# Minibinder substitutions against DrrA

The target was the daunorubicin/doxorubicin resistance ATP-binding protein DrrA from Eubacteriales.

Target sequence: MVKSNKEIRVSELCDETASLYRNPADWHKLCEQFGIGDKENTPVKGLSGGERQRLFIVLALIPQPDLVFLDELTTGLDAKARRGVWKTLKSLKEQGLTIFLTSHFMDEVEALCDEICILKKGTPVFRGTVEQAKQQCGCEHFEDAYLQLSDEEVDA

Starting minibinder sequence: MELYEAEFASEKAARRIAKWLRAAYGPDVTVEQRGNVLEIDHDFPAPSIIAVLSKNPEDLPGYDPDVPPGPSVARKKPRRQ

Folding the sequences together gives this model.
Amino acid sequence: MVKSNKEIRVSELCDETASLYRNPADWHKLCEQFGIGDKENTPVKGLSGGERQRLFIVLALIPQPDLVFLDELTTGLDAKARRGVWKTLKSLKEQGLTIFLTSHFMDEVEALCDEICILKKGTPVFRGTVEQAKQQCGCEHFEDAYLQLSDEEVDA
Amino acid sequence: MELYEAEFASEKAARRIAKWLRAAYGPDVTVEQRGNVLEIDHDFPAPSIIAVLSKNPEDLPGYDPDVPPGPSVARKKPRRQ
Repeated sequence: MVKSNKEIRVSELCDETASLYRNPADWHKLCEQFGIGDKENTPVKGLSGGERQRLFIVLALIPQPDLVFLDELTTGLDAKARRGVWKTLKSLKEQGLTIFLTSHFMDEVEALCDEICILKKGTPVFRGTVEQAKQQCGCEHFEDAYLQLSDEEVDA
Repeated sequence: MELYEAEFASEKAARRIAKWLRAAYGPDVTVEQRGNVLEIDHDFPAPSIIAVLSKNPEDLPGYDPDVPPGPSVARKKPRRQ
């Protein structure tokens, strides 16, 4: 039971995390960059879903990693929160970080991803860019290309 | 070619990421797992956002309904001479 941890403020959690590393990233700047700079004195439990996801990313960046592995970041977030996470991820890429992610939302993949790997029953069936997938399938929208590449054809 | 090391909260979490890397880059990645630690040898494109996608959620690498998602990180390390 960790009720006291639910009262911890964003700034306190970031400070605790930063104290573990000899050369931590400037988490005040990261919070600003990811749209939660005004939440530093807010308890973590009081954050919206999108704000909490961006906080987790800030915490992961404090050690100054070279790769970030992100898993189902926007599931359960409303449309505004999803857009905020997208902006955050694009900013991470612009800072030179490589990001691996999973997603079930093809609009999210089309908006964000430079490269994709599509698996069918755990086996790769396509590797390339979003644009390559669209061109290969003759599709204007990635979701249609994804369905074509990932579906087995069924006789009608 | 870069060597990366990542330490995870659990062996399951490390195995999940190992499955991601093998799925995305198949024979082009070498991943050694020692408990909750991965050593990863790969020339990742940088900077990139890379998605690993599956039609069914249970087919995603490392799927486990009892393991909550969350960010994980890796750091470059020097190769041993």

Every binding outcome here, like every structure, came from a prediction rather than a measurement.

## Step 1: I49D+A74V

According to the prediction, I49D+A74V made the binder far worse at holding the target. In binder strand 4, Ile49 had rested in a largely nonpolar target pocket. Aspartate lost the target's Leu89 and Leu101 and formed a salt bridge with its Lys93, but lay near the like charge of its Asp114. In strand 5, Val74 touched target Phe69 and lacked alanine's backbone hydrogen bonds to target Asp66 and Leu67. Either change could have been costly. The starting design remained the template, the base for further substitutions.

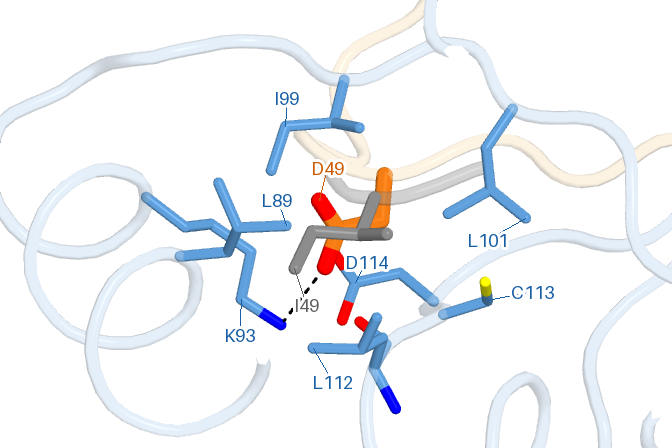
I49D among target residues including Leu89, Lys93 and Asp114, with the old side chain gray, the new one orange and the target's residues blue. Here and below, any dashes link polar atoms that lie close in one sampled model; the text follows the consensus of the predictions, so the two can differ.

## Step 2: I49S+L53P

With I49S+L53P, predicted binding moved in neither direction, and the template stayed. Ser49 exchanged nonpolar contacts for hydrogen bonds to target Lys93 and Asp114. Further along strand 4, Pro53, which has no amide hydrogen, lost leucine's backbone pairing with target Cys117 and Leu119 and much of its packing. New polar contacts, including a backbone bond from binder Ser54 to target Ser103, may have compensated.

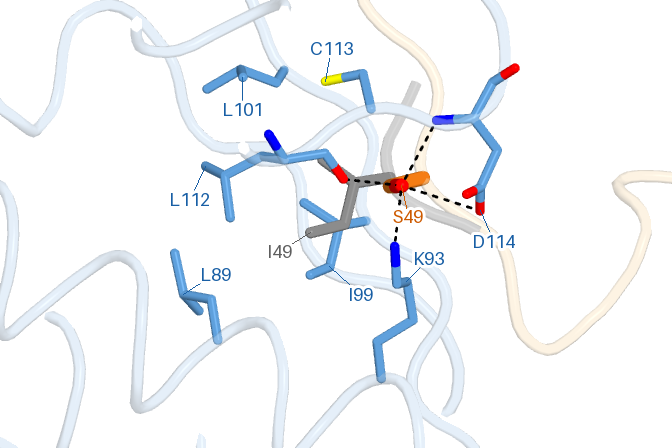
I49S with target Lys93, Leu112, Asp114 and their neighbors.

## Step 3: I49D+I50Y

Placed in the template, I49D+I50Y shifted computed binding unfavorably and was dropped. Tyr50 kept isoleucine's backbone bonds to target Ile99 and Leu101 and its contact with target Phe100 and Glu115. Asp49 again paired with target Lys93 while sitting close to target Asp114. Charge repulsion was a plausible cause, although aspartate was never tried alone.

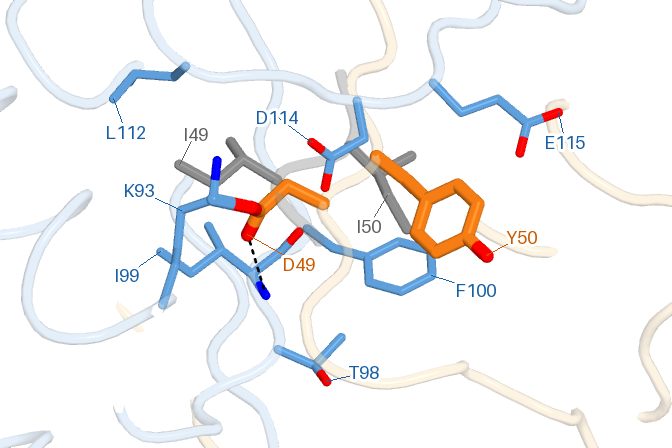
I49D+I50Y near target Lys93, Ile99, Phe100 and Asp114.

## Step 4: A24F+D28A

After A24F+D28A, predicted affinity was about the same, and neither substitution was kept. In helix 1, Ala24 had only grazed target Cys117 and Arg127, whereas phenylalanine lay against both and reached target Glu115 and Ile116. Binder loop residue 28 lost its faint contact with target Arg127. The added packing brought no evident net benefit.

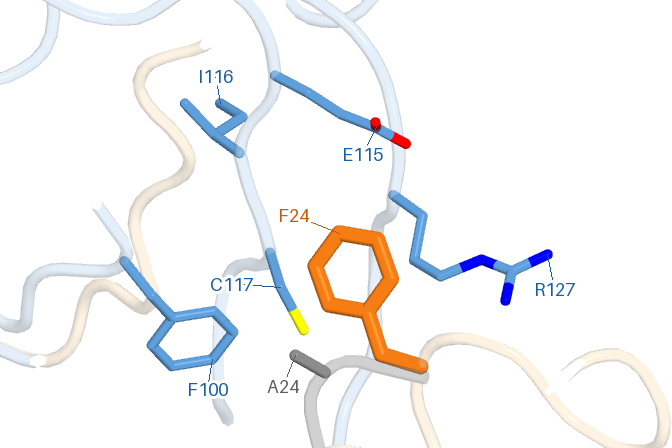
A24F beside target Glu115, Ile116, Cys117 and Arg127.

## Step 5: I49G

With I49G made, recognition of the target was expected to continue essentially unaltered, so the template kept isoleucine. Glycine gave up all side-chain packing in the pocket but preserved the backbone bonds to target Asp114 and Glu115. Filling this pocket therefore seemed dispensable, and any harm from aspartate more likely arose from its charge than from lost packing.

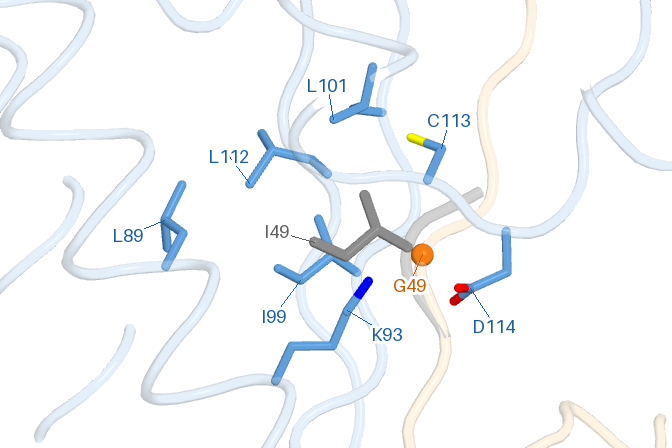
I49G amid target Leu89, Lys93, Ile99, Leu101 and Leu112.

## Step 6: Y4V+R75P

For Y4V+R75P, the model indicated impaired binding, and the pair was set aside. Tyr4 in strand 1 had leaned on target Asp66 and Leu67, while valine scarcely reached the latter. In strand 5, proline removed the hydrogen bond from Arg75 to the backbone of target Pro63 and may also have strained the strand. The two effects could not be separated.

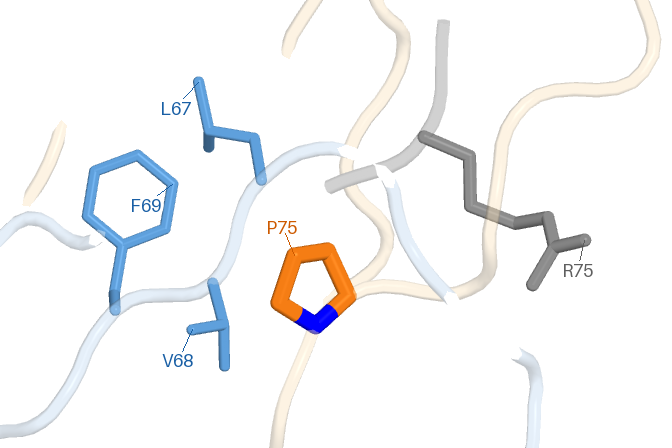
R75P, with the old binder overlaid on the new pose, near target Leu67, Val68 and Phe69.

## Step 7: A46I

The prediction found the binder no better or worse at holding the target with A46I. This loop residue went from brushing target Thr98 to packing against it, with no contact changes elsewhere. Extra nonpolar contact with a small polar residue apparently offered little, and alanine stayed.

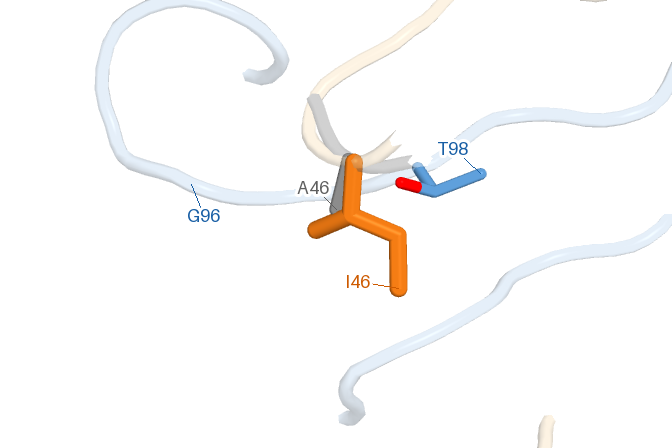
A46I next to target Gly96 and Thr98.

## Step 8: K55G+P57I

K55G+P57I sent modelled binding neither up nor down and was not retained. In the loop after strand 4, Gly55 lost lysine's salt bridge to target Asp151 but kept the backbone bond to target Tyr146. Ile57 made only marginal contact with target His104, where proline had packed. Neither original side chain appeared essential.

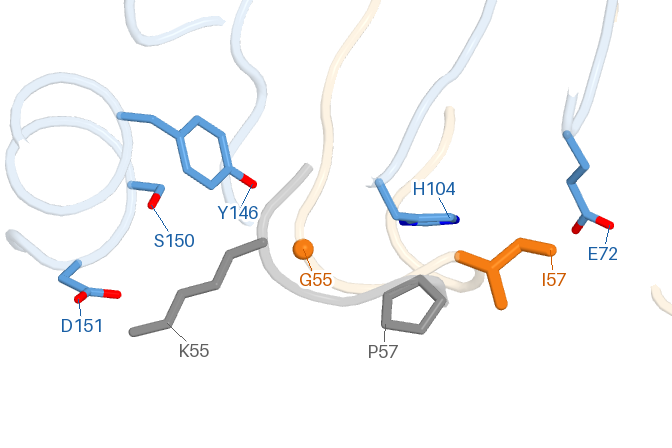
K55G+P57I with target Glu72, His104, Tyr146 and Asp151.

## Step 9: S48A+S54Y

Introduced into the template, S48A+S54Y shifted predicted binding favorably, and both substitutions were carried forward. In strand 4, Ala48 simply preserved serine's backbone pairing with target Ile99. Ser54 had offered only a backbone bond to target Tyr146. Tyrosine instead hydrogen-bonded to target Glu72, lay along target Thr102, Ser103 and His104, and paired with the Ser103 backbone. A ring with a polar tip suited this polar surface and was the likelier contributor, though it was not isolated.

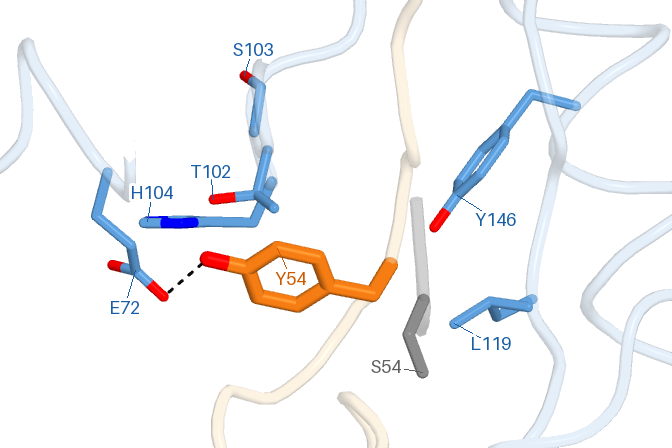
S54Y alongside target Glu72, Thr102, Ser103 and His104.

## Step 10: I17W+P47V

Computed affinity was lower after I17W+P47V, so the template was unchanged. In helix 1, Ile17 had touched only target Phe69. Tryptophan also reached target Asp71, Phe100, Leu101 and Thr102, but binder Trp20 lost its hold on target Phe69 and Phe100, suggesting that the large rings competed for space. Loop residue Val47 kept proline's contacts with target Lys93 and Gly96 and added a backbone bond to target Thr98, making crowding the more likely explanation.

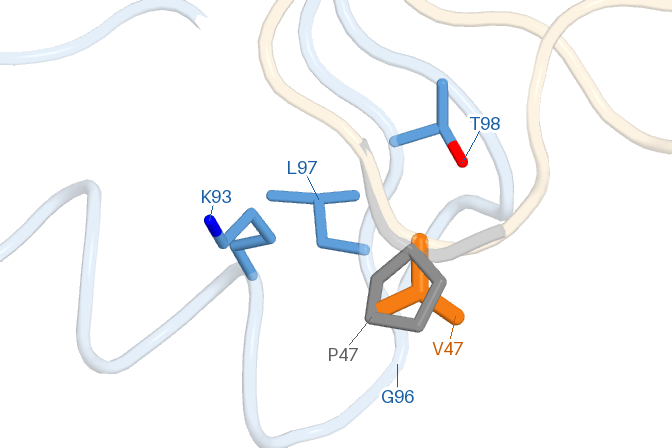
P47V near target Lys93, Gly96, Leu97 and Thr98.

## Step 11: V73I+R75H

Recognition of the target was predicted to remain much as before with V73I+R75H, which was not adopted. In strand 5, Ile73 kept valine's contacts with target Ala60, Pro65 and Val68 and added target Pro63. His75 traded arginine's hydrogen bond to that proline's backbone for packing against target Pro65. These changes may have been minor or may have cancelled out.

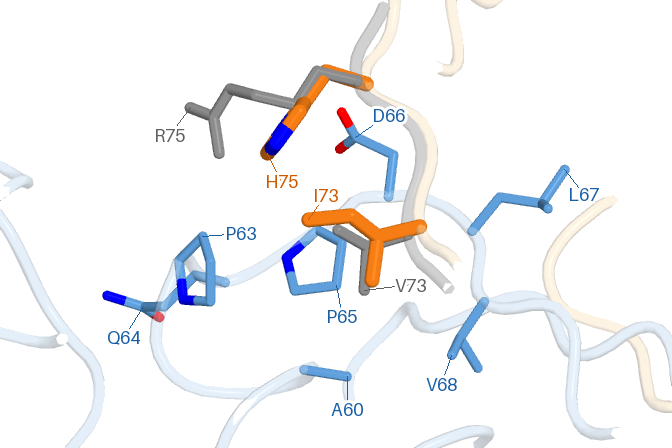
V73I+R75H with target Ala60, Pro63, Pro65 and Val68.

## Step 12: L60R

The model returned impaired binding for L60R, and leucine stayed. This loop residue had rested against target Thr102, and arginine exchanged that contact for a salt bridge with target Asp71. Binder Tyr25 also lost its hydrogen bond to the backbone of target Cys117. The new ion pair probably failed to repay the lost contacts and the cost of drawing charged groups out of water.

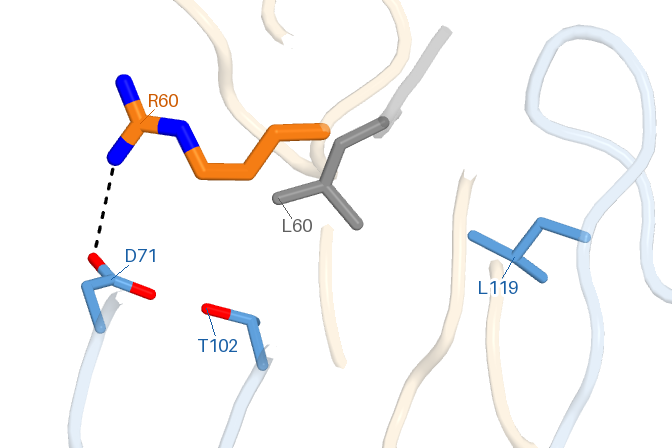
L60R among target Asp71, Thr102 and Leu119.

## Step 13: W20I+A24V

By the prediction, W20I+A24V made the binder better at holding the target, and this design became the template. In helix 1, Trp20 had spanned target Phe69, Phe100 and Thr102, of which isoleucine kept only Phe100. Val24 maintained alanine's contact with target Cys117 and added a backbone bond to target Arg127. Binder Tyr25 and Phe44 regained target Phe100 and Leu67, respectively. Moderately sized aliphatic side chains may have let the helix settle better, but neither substitution could be credited alone.

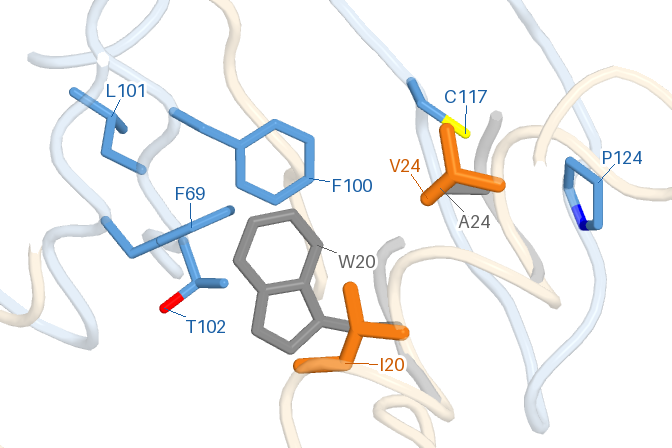
W20I+A24V facing target Phe69, Phe100, Thr102 and Cys117.

## Step 14: P71I

For P71I, the direction of predicted binding was upward, and the substitution joined the template. In strand 5, Pro71 had touched target Phe56, Ile57 and Ala60. Isoleucine left the alanine and reached target Leu70 and Leu73, while binder Gly70 gained backbone pairing with target Asp71. Isoleucine is hydrophobic and favors extended strands, so it plausibly helped both the fit to this nonpolar patch and the adjacent pairing.

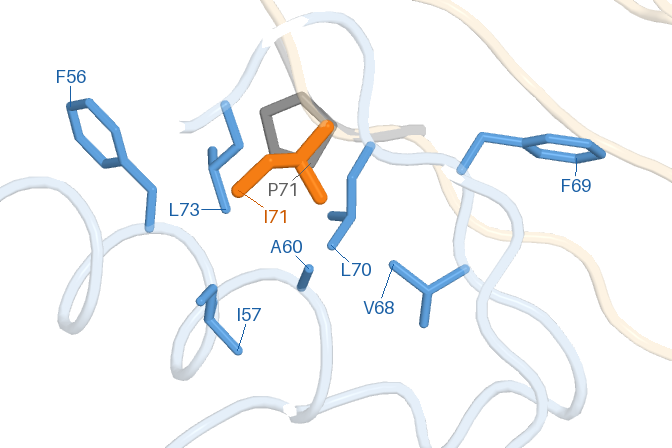
P71I with target Phe56, Ile57, Ala60, Leu70 and Leu73.

## Step 15: F44L+Y54R

F44L+Y54R, once in the template, moved modelled binding unfavorably and was discarded. Loop residue Leu44 touched target Leu67 as phenylalanine had. Arg54 formed a salt bridge with target Glu72 and a hydrogen bond to target His104, but lost tyrosine's packing against target Glu72, Thr102 and Ser103. This suggested that the ring's broad contact mattered more than charge pairing, although F44L may have contributed.

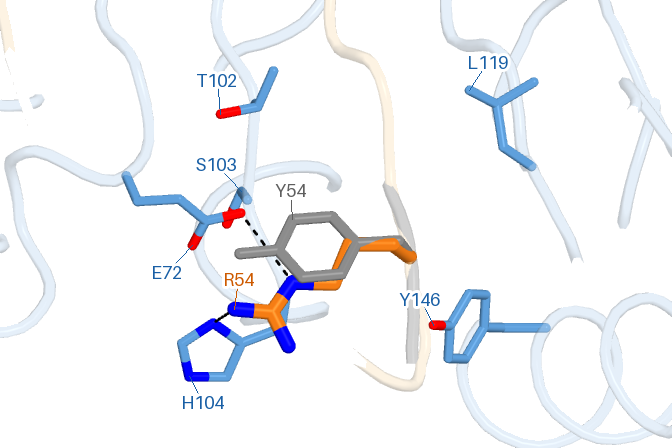
Y54R beside target Glu72, Thr102, Ser103 and His104.

## Step 16: I17V+A46Y

Following I17V+A46Y, expected affinity was about the same, and the template stood. The smaller Val17 still reached target Phe69. Where Ala46 had hardly met the target, tyrosine lay against target Asp66 and Thr98 and hydrogen-bonded to the Asp66 backbone. As with A46I, enlarging this loop residue added contact without apparent benefit.

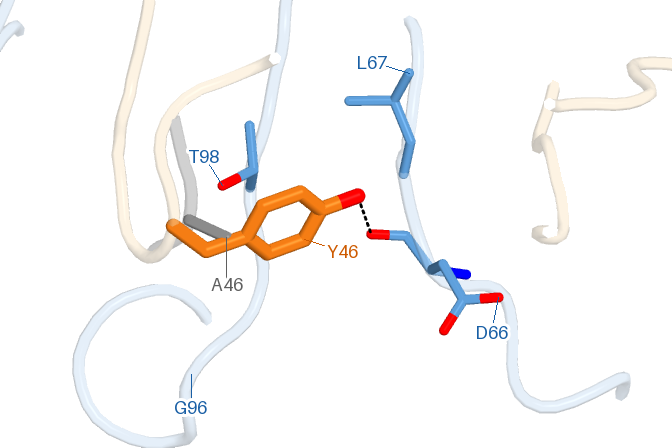
A46Y near target Asp66, Leu67, Gly96 and Thr98.

## Step 17: F8L+I17E

With F8L+I17E, computed recognition of the target continued largely unaltered, and neither change was kept. Loop residue Leu8 lost phenylalanine's contact with target Phe69, while Glu17 touched that ring as isoleucine had. The contacts did not explain why a charge was tolerated there.

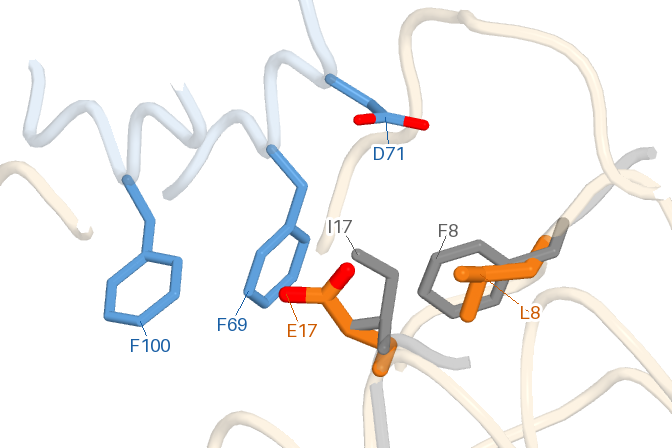
F8L+I17E with target Phe69, Asp71 and Phe100.

## Step 18: A51V

The model gave essentially unaltered binding for A51V, so alanine remained. In strand 4, valine preserved the backbone bonds to target Glu115 and Cys117 and the packing against target Val109 and Cys113, but lost target Leu101. The site seemed to accept slightly more bulk without rewarding it.

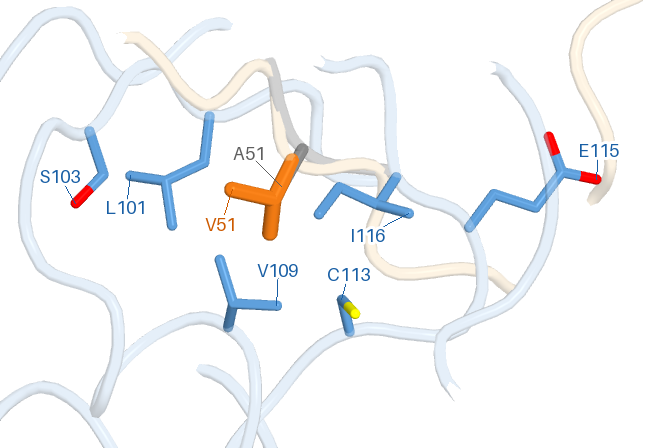
A51V among target Leu101, Val109, Cys113 and Glu115.

## Final design: W20I+A24V+S48A+S54Y+P71I

The best design overall was the template from step 14. It was predicted to bind far better than the starting design, and its interface was modelled with confidence.

Final sequence: MELYEAEFASEKAARRIAKILRAVYGPDVTVEQRGNVLEIDHDFPAPAIIAVLYKNPEDLPGYDPDVPPGISVARKKPRRQ

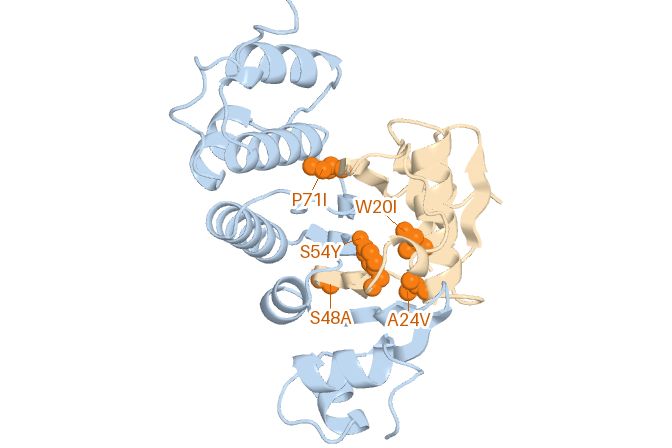
The whole final complex, with the target pale blue, the binder pale orange and side chains that differ from the start as orange spheres.

## What DrrA wanted from a binder

The predictions favored an interface built on backbone pairing. Binder strand 4, at positions 48 to 54, ran between target segments Leu97 to Ser103 and Asp114 to Leu119. Strand 5 followed target Asp66 to Asp71, and helix 1 covered target Phe69 and Phe100.

The clearest side-chain preferences, each tested alone, were isoleucine over proline at binder position 71, facing a nonpolar patch, and leucine over arginine at position 60. Paired substitutions pointed to tyrosine at 54, combining ring packing with a hydrogen bond to target Glu72, and to moderate aliphatic side chains at binder positions 20 and 24. Position 49 accepted isoleucine, serine or glycine with its backbone bonds intact, while extra bulk at 46 or 51 brought no predicted gain.

The predictions disfavored trading packing for an arginine salt bridge at binder position 60, and probably at 54. They also argued against aspartate at 49, tryptophan at 17 alongside Trp20, valine at 74 and the Y4V+R75P pair, although all of these were seen only in double substitutions.